# Binding an Edge Strand and a Helix: A Nanobody against Acylphosphatase

Only one side chain in this target site carries a positive charge: an arginine on a strand, in a patch otherwise rich in acids. A binder has to offer that arginine a negative partner while offering positive or neutral partners to the acidic residues around it. The target is a bacterial acylphosphatase, a small enzyme that hydrolyses acyl phosphates, and the binder is a nanobody of 122 residues.

Target sequence: MPVASRRIVVSGFVQGVGFRAFVLREAQRLGVRGRVWNRPDGRVEAILEHEDAETLAALIQRIEAGPGRVDSVQVSEGAEHGFSDFQITTPQGQV

Starting nanobody sequence: QVQLQESGGGLVQAGGSLRLSCAASGRTYILILMGWFRQAPGKEREFVAAVSQSLRITYNADSVKGRFTISRDNAKNTVSLQMNSLKPEDTAVYYCAASKRGDYSRRYFDYWGQGTQVTVSS

Here is the predicted structure of the unmutated complex.
Amino acid sequence: MPVASRRIVVSGFVQGVGFRAFVLREAQRLGVRGRVWNRPDGRVEAILEHEDAETLAALIQRIEAGPGRVDSVQVSEGAEHGFSDFQITTPQGQV
Amino acid sequence: QVQLQESGGGLVQAGGSLRLSCAASGRTYILILMGWFRQAPGKEREFVAAVSQSLRITYNADSVKGRFTISRDNAKNTVSLQMNSLKPEDTAVYYCAASKRGDYSRRYFDYWGQGTQVTVSS
């Protein structure tokens, strides 16, 4: 089955407000796999994977309504990573 | 029940810029996404960019990220695509498209314009 993957970058007042925990909870509720992390520039970034692109769209709409203040969400196609769960992680350089 | 009309296509040199515009008419309040696809000769139609009705969620294909900027004016029911740093590979017919859904998969776009030709010469 093909897996849809989206990379998102969220701008605004989104760090230090429970935003990543919110994304984790909404992703788990929707069965979305992936990773979310704080960027050094104050934005939040995530990779979202699911078989149903409408489920990813629903999660992105929930993310737009997240805590703090969301000014914009930039969405692009993600690379397939094959995540088995959703986790909060460190910035990409952590590995 | 929704009609889309593109404008702004043409011939431009590589490295140049062009701005496409699309006017929507009819029941435009149902449109969640407005955006652009393109089709080069012999290729499948591919997604370029889209923007939500809220104006806060934008979608970009990796091939145009950083070079193309989409904008939407809900009062005028228009979507525009500013294309900078154009390359010969950007040569295609560009189609305005709109969807009642929040995802940019092509199958969700029910409304299409007739297309406008963009040609980027070396």

Residues are numbered sequentially along each chain, so the nanobody numbers do not follow an antibody scheme. The arginine is target R6. Around it lie a helical face (A53, E54, A57, I60, Q61 and E64) and strand residues V70 to E77.

In the starting model, the nanobody used two loops. From CDR2, S54 hydrogen-bonded to target E64, R56 formed a salt bridge with E64 and also lay against D71, and I57 filled a greasy spot made by I60, V73 and part of E64. The backbones of R56, T58 and N60 hydrogen-bonded to the backbones of target V73 and V75, while the Y59 ring covered V75. From CDR3, R101 paired with target E54, D103 paired with R6, Y104 lay on R6 and Y108 lay on E54.

Both the structures and the verdicts on whether a mutation strengthened, weakened or maintained binding came from computation, not from experiments. Each mutant below was compared with the baseline, meaning the best design up to that point.

## S54→G/Y108→L

This double mutant was expected to hurt binding badly, so the starting design remained the baseline. In CDR2, S54 had hydrogen-bonded to target E64, and glycine has no side chain to replace it. In CDR3, the Y108 ring had rested on target E54, where leucine offers grease but no polar group. The model could not place this mutant reliably, so there were no new contacts to compare. Loss of polar character at both positions may have contributed, but the two effects cannot be separated.

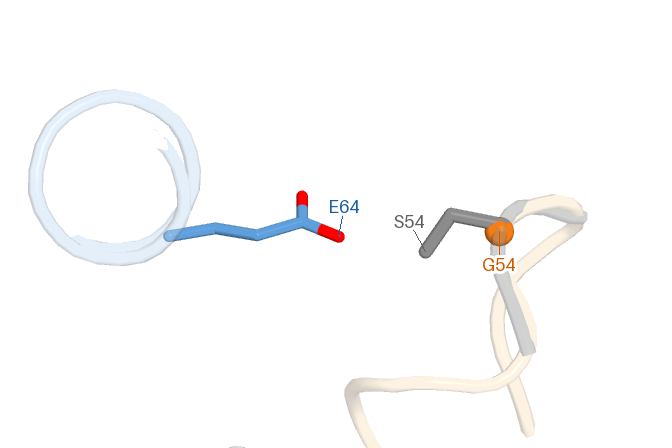
Close-up of S54→G near target E64, with the old side chain in gray, the new one in orange and the target in blue; the mutant is laid onto the baseline's pose. Each close-up shows one of several predicted models, with close polar atoms joined by dashes; the description keeps to bonds found in a majority of the models.

## G102→A

Adding a single methyl group in CDR3 was expected to help, and this mutant became the baseline. G102 had only grazed target A57 on the helix; A102 came near both A57 and Q61, still lightly. Neighbouring D103 lost its packing against target A53 but kept its salt bridge with R6. The extra bit of nonpolar surface suits a spot beside an alanine, though contacts this slight do not fully explain the gain.

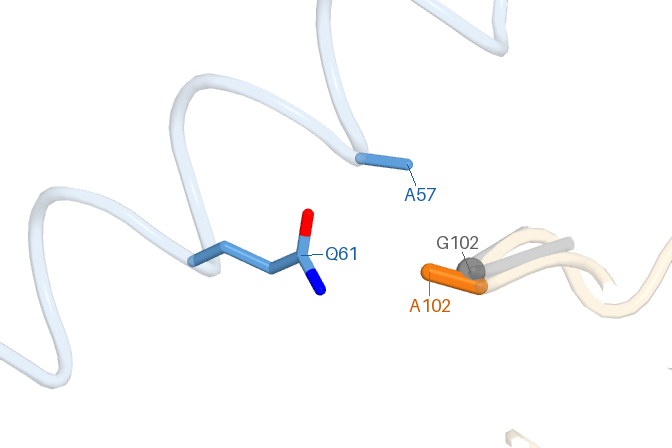
Close-up of G102→A beside target residues A57 and Q61.

## I57→W

Large harm was expected from this mutation, and the G102→A design stayed the baseline. I57 sits in the middle of CDR2, where its compact side chain had packed against target I60, E64 and V73. Tryptophan is also hydrophobic but much larger, and the model gave no trustworthy placement for the mutant. One inference is that the space at this position was too small for the double ring.

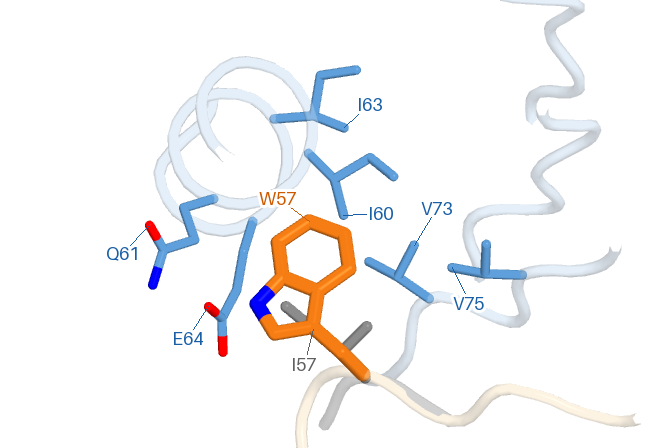
Close-up of I57→W near target residues I60, E64 and V73, with the mutant laid onto the baseline's pose.

## I57→Y

Tyrosine at the same position was also expected to hurt badly, leaving the baseline unchanged. The side chain being replaced was the isoleucine that had nestled among target I60, E64 and V73. Tyrosine brings a ring and a hydroxyl group, and once more the predicted complex was too uncertain to yield contacts. Bulk is a reasonable suspect, since tyrosine, like tryptophan, is considerably larger than isoleucine.

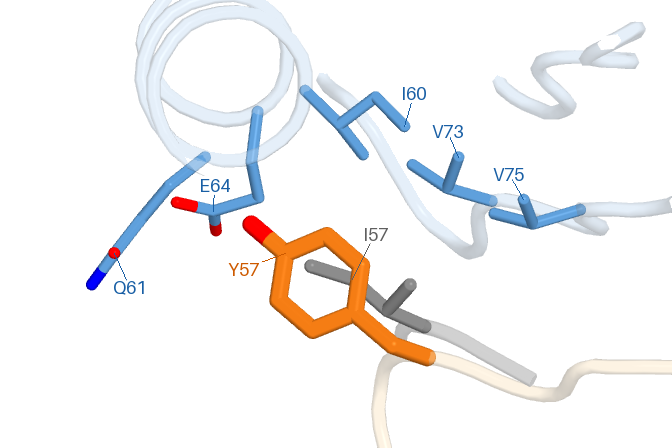
Close-up of I57→Y near target residues I60, E64 and V73.

## S54→H/T58→N

Taken together, these two CDR2 mutations were expected to do serious damage, and the baseline was kept. S54 had supplied the hydrogen bond to target E64; H54 settled into no lasting contact with the target. At position 58 the backbone hydrogen bonds to V73 and V75 survived the change from threonine to asparagine, as backbone bonds often can when only a side chain changes. The visible loss was therefore at position 54, but the pair was tested together, and N58 cannot be cleared of blame.

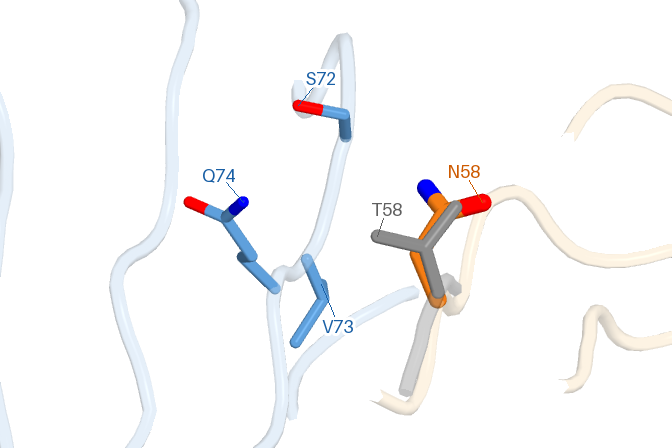
Close-up of T58→N near target residues S72, V73 and Q74.

## D103→I

This CDR3 mutant was expected to hurt, though not as severely as some others, and was not carried forward. D103 had formed a salt bridge with target R6, the lone positive charge of the site. I103 lay against target E54 instead. The likely reason is electrostatic: an uncharged, greasy side chain cannot pair with an arginine, and an acidic neighbour is poor compensation.

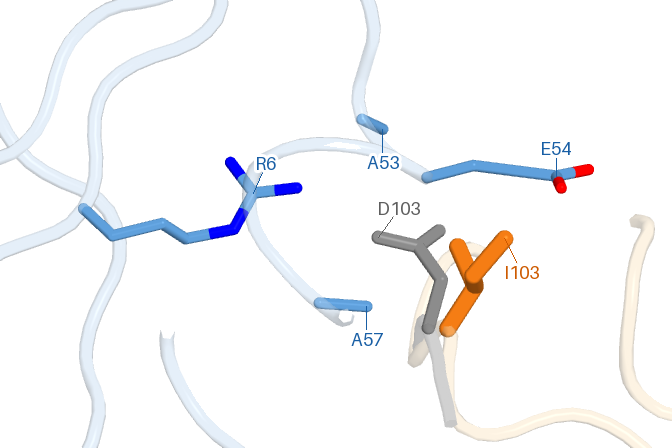
Close-up of D103→I near target residues R6, A53, E54 and A57.

## S54→P/D103→S

A large loss was expected from this pair, so the baseline stood. One mutation fell on the CDR2 serine that hydrogen-bonded to target E64, the other on the CDR3 aspartate that paired with R6. Proline cannot offer serine's hydroxyl, and serine at 103 carries no charge to answer the arginine. With no dependable model of the mutant complex, the most that can be inferred is that two polar interactions were put at risk at once.

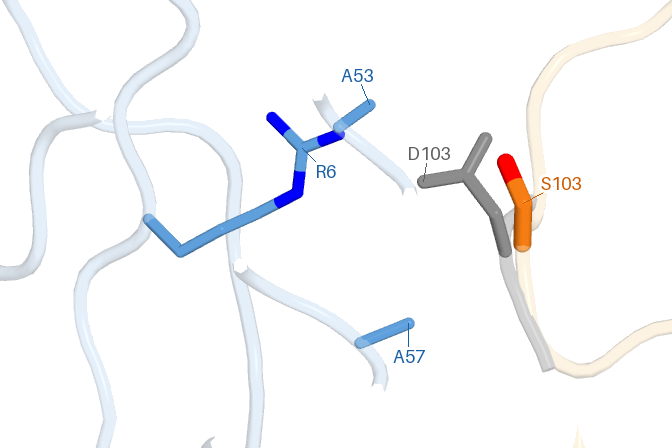
Close-up of D103→S near target residues R6, A53 and A57, with the mutant laid onto the baseline's pose.

## S105→R

Placing an arginine here was expected to hurt, and the baseline did not change. S105, in CDR3, had made no lasting contact with the target. R105 brought a positive charge close to target R6, which is also positive, and the nearby salt bridge between binder D103 and R6 disappeared. Repulsion between like charges is the probable cause, showing that even a residue outside the direct contacts can disturb its neighbours.

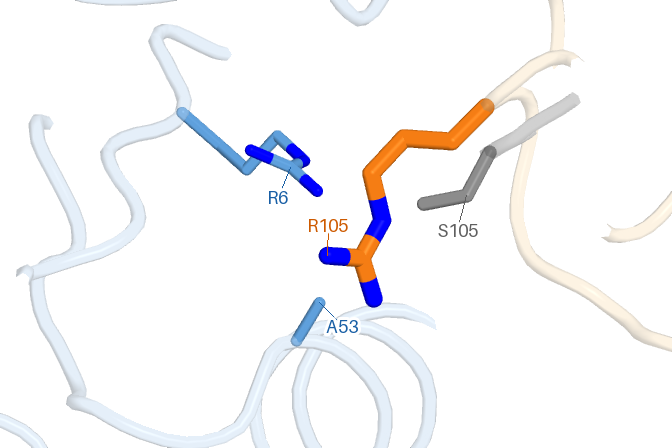
Close-up of S105→R near target residues R6 and A53.

## D103→N/Y104→F

Little difference was expected from this double mutant, and the baseline was retained. N103 gave up the charged pairing with target R6 and hydrogen-bonded to E54 instead. F104 still covered R6, as Y104 had, and also reached E77. One reading is that the new contacts made up for the lost salt bridge, but because both residues changed, either mutation could be masking a cost of the other.

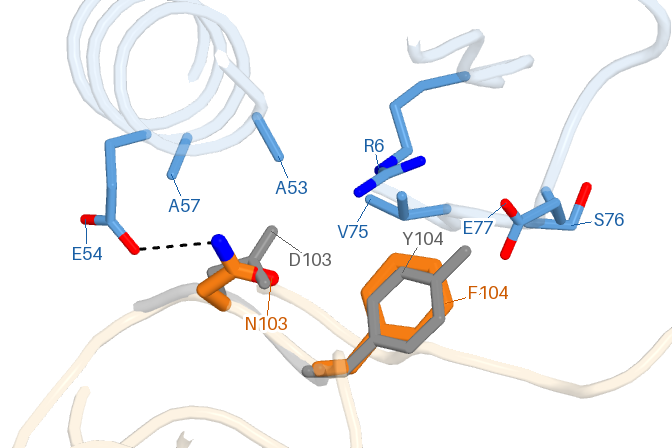
Close-up of Y104→F and D103→N near target residues R6, E54 and E77.

## S54→K

On charge alone, a lysine facing target E64 looks attractive, yet this mutant was expected to hurt badly and was set aside. S54 had hydrogen-bonded to that glutamate from CDR2. K54 did not hold any stable contact with the target, so the expected attraction never showed in the model. Lysine is much longer than serine, and its size may not suit this position. Here the mutation stood alone, so the predicted loss belongs to position 54.

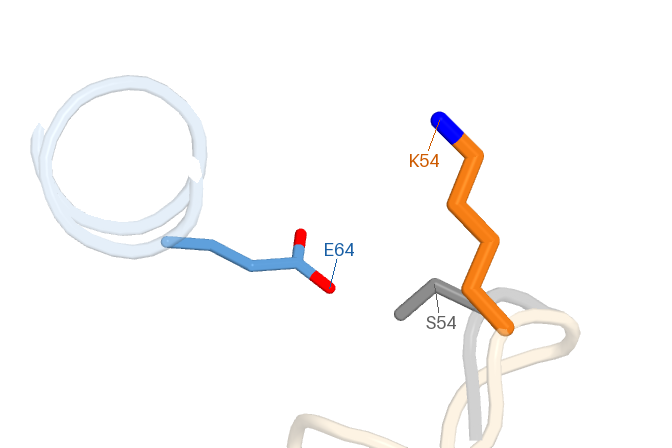
Close-up of S54→K near target E64.

## T58→I

This mutation was expected to help, and it became part of the baseline. T58 had contributed only backbone hydrogen bonds to target V73 and V75. I58 kept both and added side-chain packing on Q74, in the same strand. Next door, I57 gained contact with target Q61 while losing V73. The simplest inference is that a larger, more hydrophobic side chain covered strand surface that threonine had left unused.

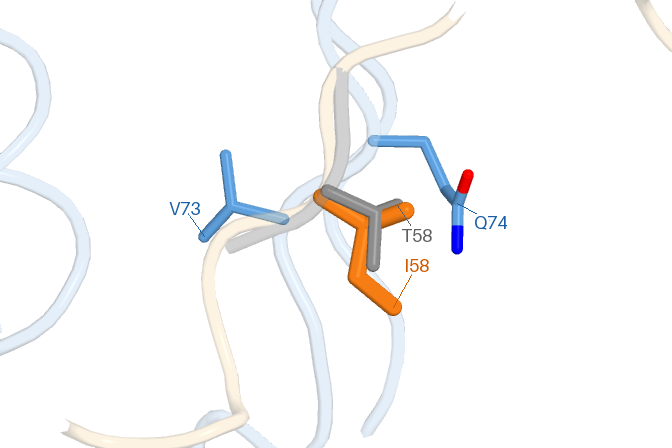
Close-up of T58→I near target residues V73 and Q74.

## Y59→R

Severe harm was expected from this mutant, and the baseline, now carrying A102 and I58, was kept. Y59 is the CDR2 residue whose ring covered target V75. Arginine replaces that aromatic surface with a charged, flexible chain, and the model lost confidence in how the two proteins fitted together. A positive charge is a poor match for a valine, which may account for the loss.

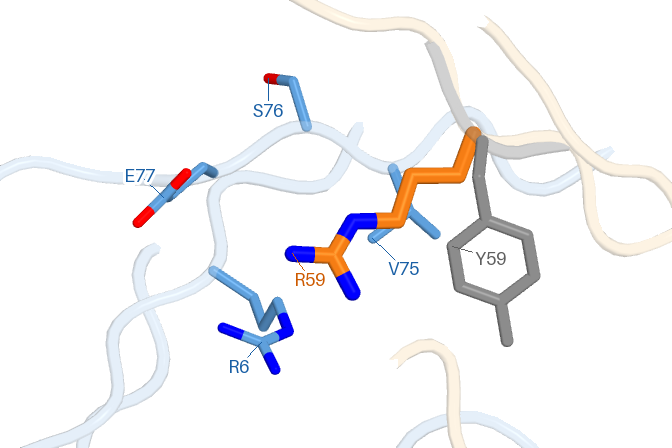
Close-up of Y59→R near target residues R6, V75 and E77, with the mutant laid onto the baseline's pose.

## I57→A/Y104→R

This combination was expected to be very harmful, and the baseline was left as it was. I57 had packed on target I60, Q61 and E64, and alanine would fill much less of that space. In CDR3, Y104 had rested on target R6, where an arginine sets positive against positive. Either change could plausibly hurt, but no reliable pose emerged to show which mattered more.

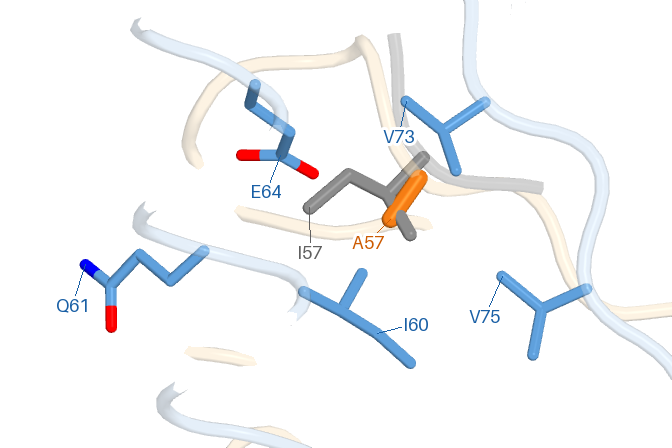
Close-up of I57→A near target residues I60, Q61 and E64.

## I57→V

Valine at position 57 was expected to leave binding about where it was, so the baseline was not replaced. I57 had touched target I60, Q61 and E64; V57 kept I60 and E64 and exchanged Q61 for V73. Valine is only slightly smaller than isoleucine and equally greasy, which probably explains why the position tolerated it.

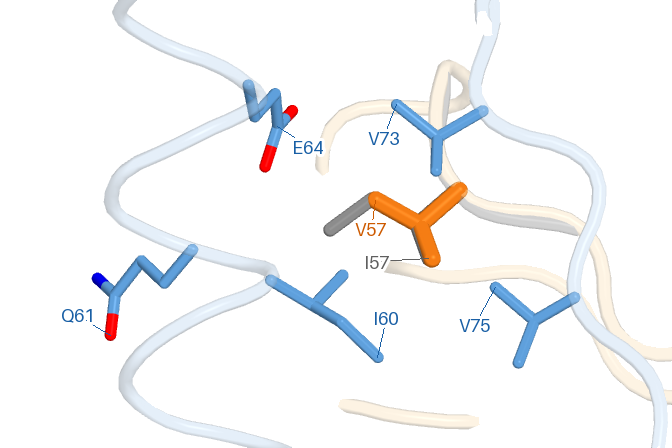
Close-up of I57→V near target residues I60, Q61, E64 and V73.

## S54→Q/D103→Y

A heavy penalty was expected for this pair, and the baseline held. S54 had hydrogen-bonded to target E64, while D103 had bridged to R6 and also packed on A53. Glutamine is polar but longer than serine, and tyrosine has no negative charge to offer the arginine. The mutant complex was not modelled with confidence, so the share of each mutation is unknown.

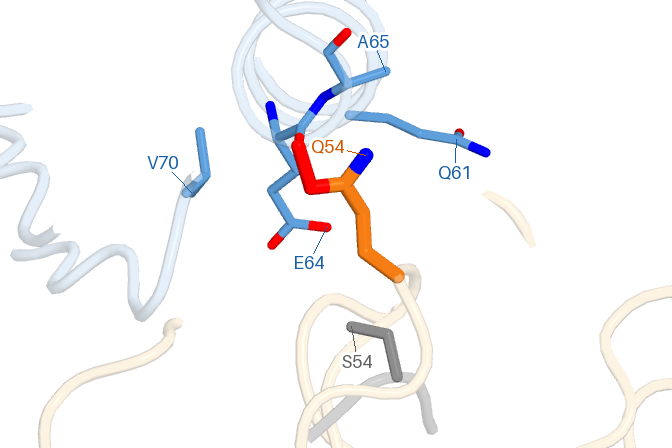
Close-up of S54→Q near target residues Q61, E64, A65 and V70.

## Y59→W/Y108→F

Exchanging two aromatic residues for two others was expected to hurt badly, and the baseline was unchanged. W59 still covered target V75, as Y59 had. In CDR3, Y108 had both hydrogen-bonded to and packed on target E54, whereas F108 hardly met it. The salt bridge between binder D103 and R6 also vanished. Phenylalanine's lack of a hydroxyl fits the lost hydrogen bond, but W59 may have contributed too.

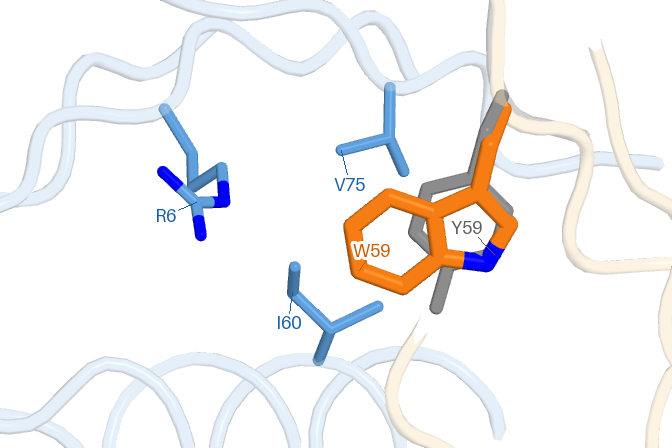
Close-up of Y59→W near target residues R6, I60 and V75.

## R56→D

Reversing the charge at position 56 was expected to be severely damaging, so the baseline remained. R56 had been one of the busiest CDR2 residues: a salt bridge to target E64, packing on E64 and D71, and a backbone hydrogen bond to V73. Aspartate would face those two acids with a third negative charge. The model found no convincing pose, and charge repulsion is the natural inference.

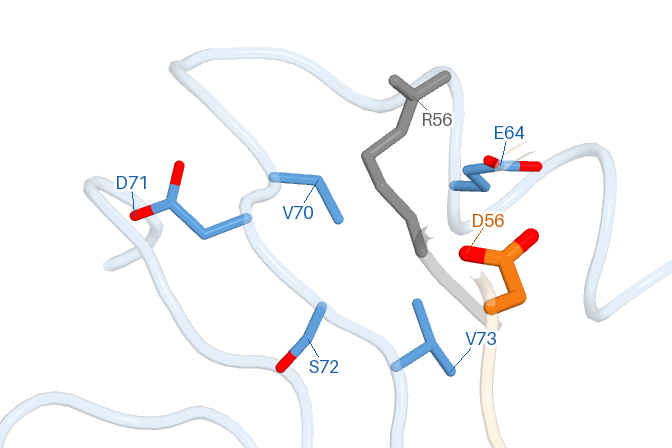
Close-up of R56→D near target residues E64, D71 and V73, with the mutant laid onto the baseline's pose.

## I58→T/R106→L

This mutant, which returned position 58 to its original threonine, was expected to hurt badly, and the baseline was kept. T58 retained the backbone hydrogen bonds to target V73 and V75 but lost the packing on Q74. R106 had made no stable contact with the target, and neither did L106. Elsewhere, D103 left R6 and ended up near E54, another negative charge, while Y104 lost R6 and I57 lost Q61. Less hydrophobic cover at 58 fits part of this, but the contacts do not show what L106 contributed.

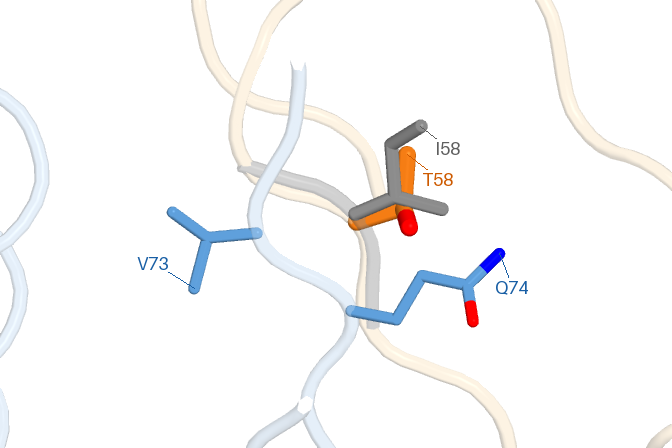
Close-up of I58→T near target residues V73 and Q74.

## I58→F/D103→E

Together these mutations were expected to help, and the mutant became the baseline. F58 kept the backbone hydrogen bonds to target V73 and V75, and its side chain covered S72 as well as Q74. E103 preserved the negative charge, the salt bridge with R6 and the packing on A53. I57 regained V73 and gave up Q61. The broader contact of the aromatic ring is the clearest change, but the pair was not split, so the credit stays shared.

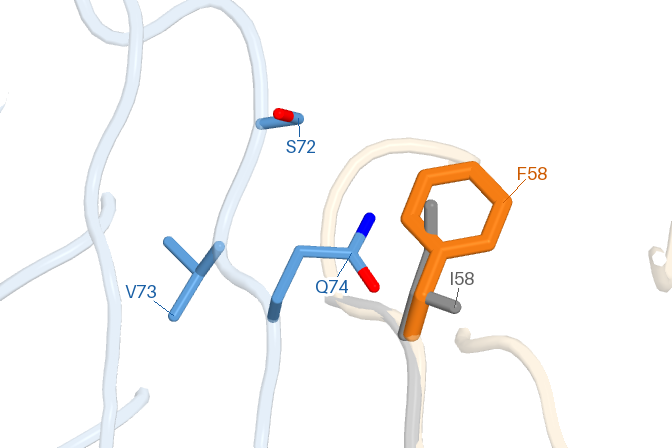
Close-up of I58→F near target residues S72, V73 and Q74.

## The best design

The last mutant was the overall best, and it was expected to bind far better than the starting nanobody. It differs from the start at three positions: T58→F, G102→A and D103→E.

Final nanobody sequence: QVQLQESGGGLVQAGGSLRLSCAASGRTYILILMGWFRQAPGKEREFVAAVSQSLRIFYNADSVKGRFTISRDNAKNTVSLQMNSLKPEDTAVYYCAASKRAEYSRRYFDYWGQGTQVTVSS

Its predicted interface was modelled with confidence. S54, R56, I57, Y59 and R101 kept their original roles, A102 now packed on target Q61, and Y108 both hydrogen-bonded to and packed on E54.

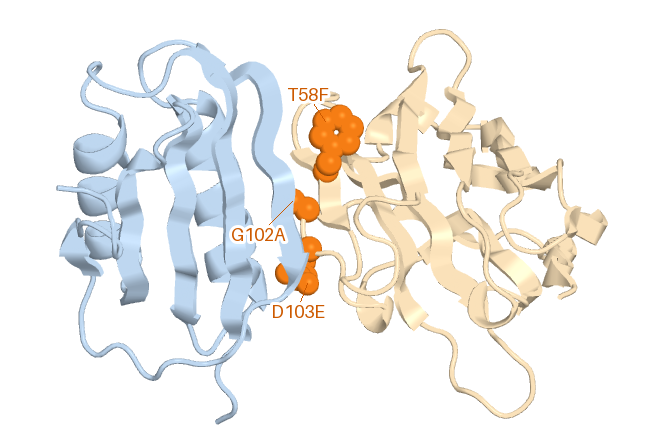
The whole final complex, with the target in pale blue, the nanobody in pale orange and the side chains that differ from the start as orange spheres.

## What this target wants from a binder

The predictions favored a CDR2 that runs along the target strand from V73 to V75, with backbone hydrogen bonds, and side chains chosen for what lies beneath each one. Position 54 appeared to want serine: every mutant altered there was expected to fare badly, although only lysine was tested alone. Position 56 favored a positive charge to meet target E64 and D71, and an acid there should be avoided. Position 57 favored a medium-sized aliphatic side chain, isoleucine or valine, over the large aromatics; alanine also looked poor, but only alongside another mutation.

Position 58 rewarded hydrophobic surface over the strand. Isoleucine was expected to improve on threonine by itself, and phenylalanine was part of a further gain shared with D103→E. At position 59, tyrosine over V75 was the safest choice; arginine was expected to be very harmful, while tryptophan was tested only with a second change.

In CDR3, the predictions favored a negative charge at 103 to answer target R6, with aspartate and glutamate both forming the salt bridge. Isoleucine was expected to hurt there, while asparagine was tolerated in company with Y104→F. Position 104 seemed to suit an aromatic ring over R6, and the one arginine tried there came in a harmful pair. An added positive charge at 105 is best avoided for the same reason: R6 is already positive. A small alanine at 102 was expected to help. Tyrosine at 108 is worth keeping opposite E54, since both mutants that lost it were expected to do badly, though neither tested that change alone. R101, paired with E54, was never varied, so its importance is suggested only by its contacts.

The broader lesson is to match charge around R6 and the acids, keep CDR2 snug against the helix, and spend extra hydrophobic surface where the strand has room for it. These remain computed preferences, and only an experiment could show whether any of these nanobodies binds.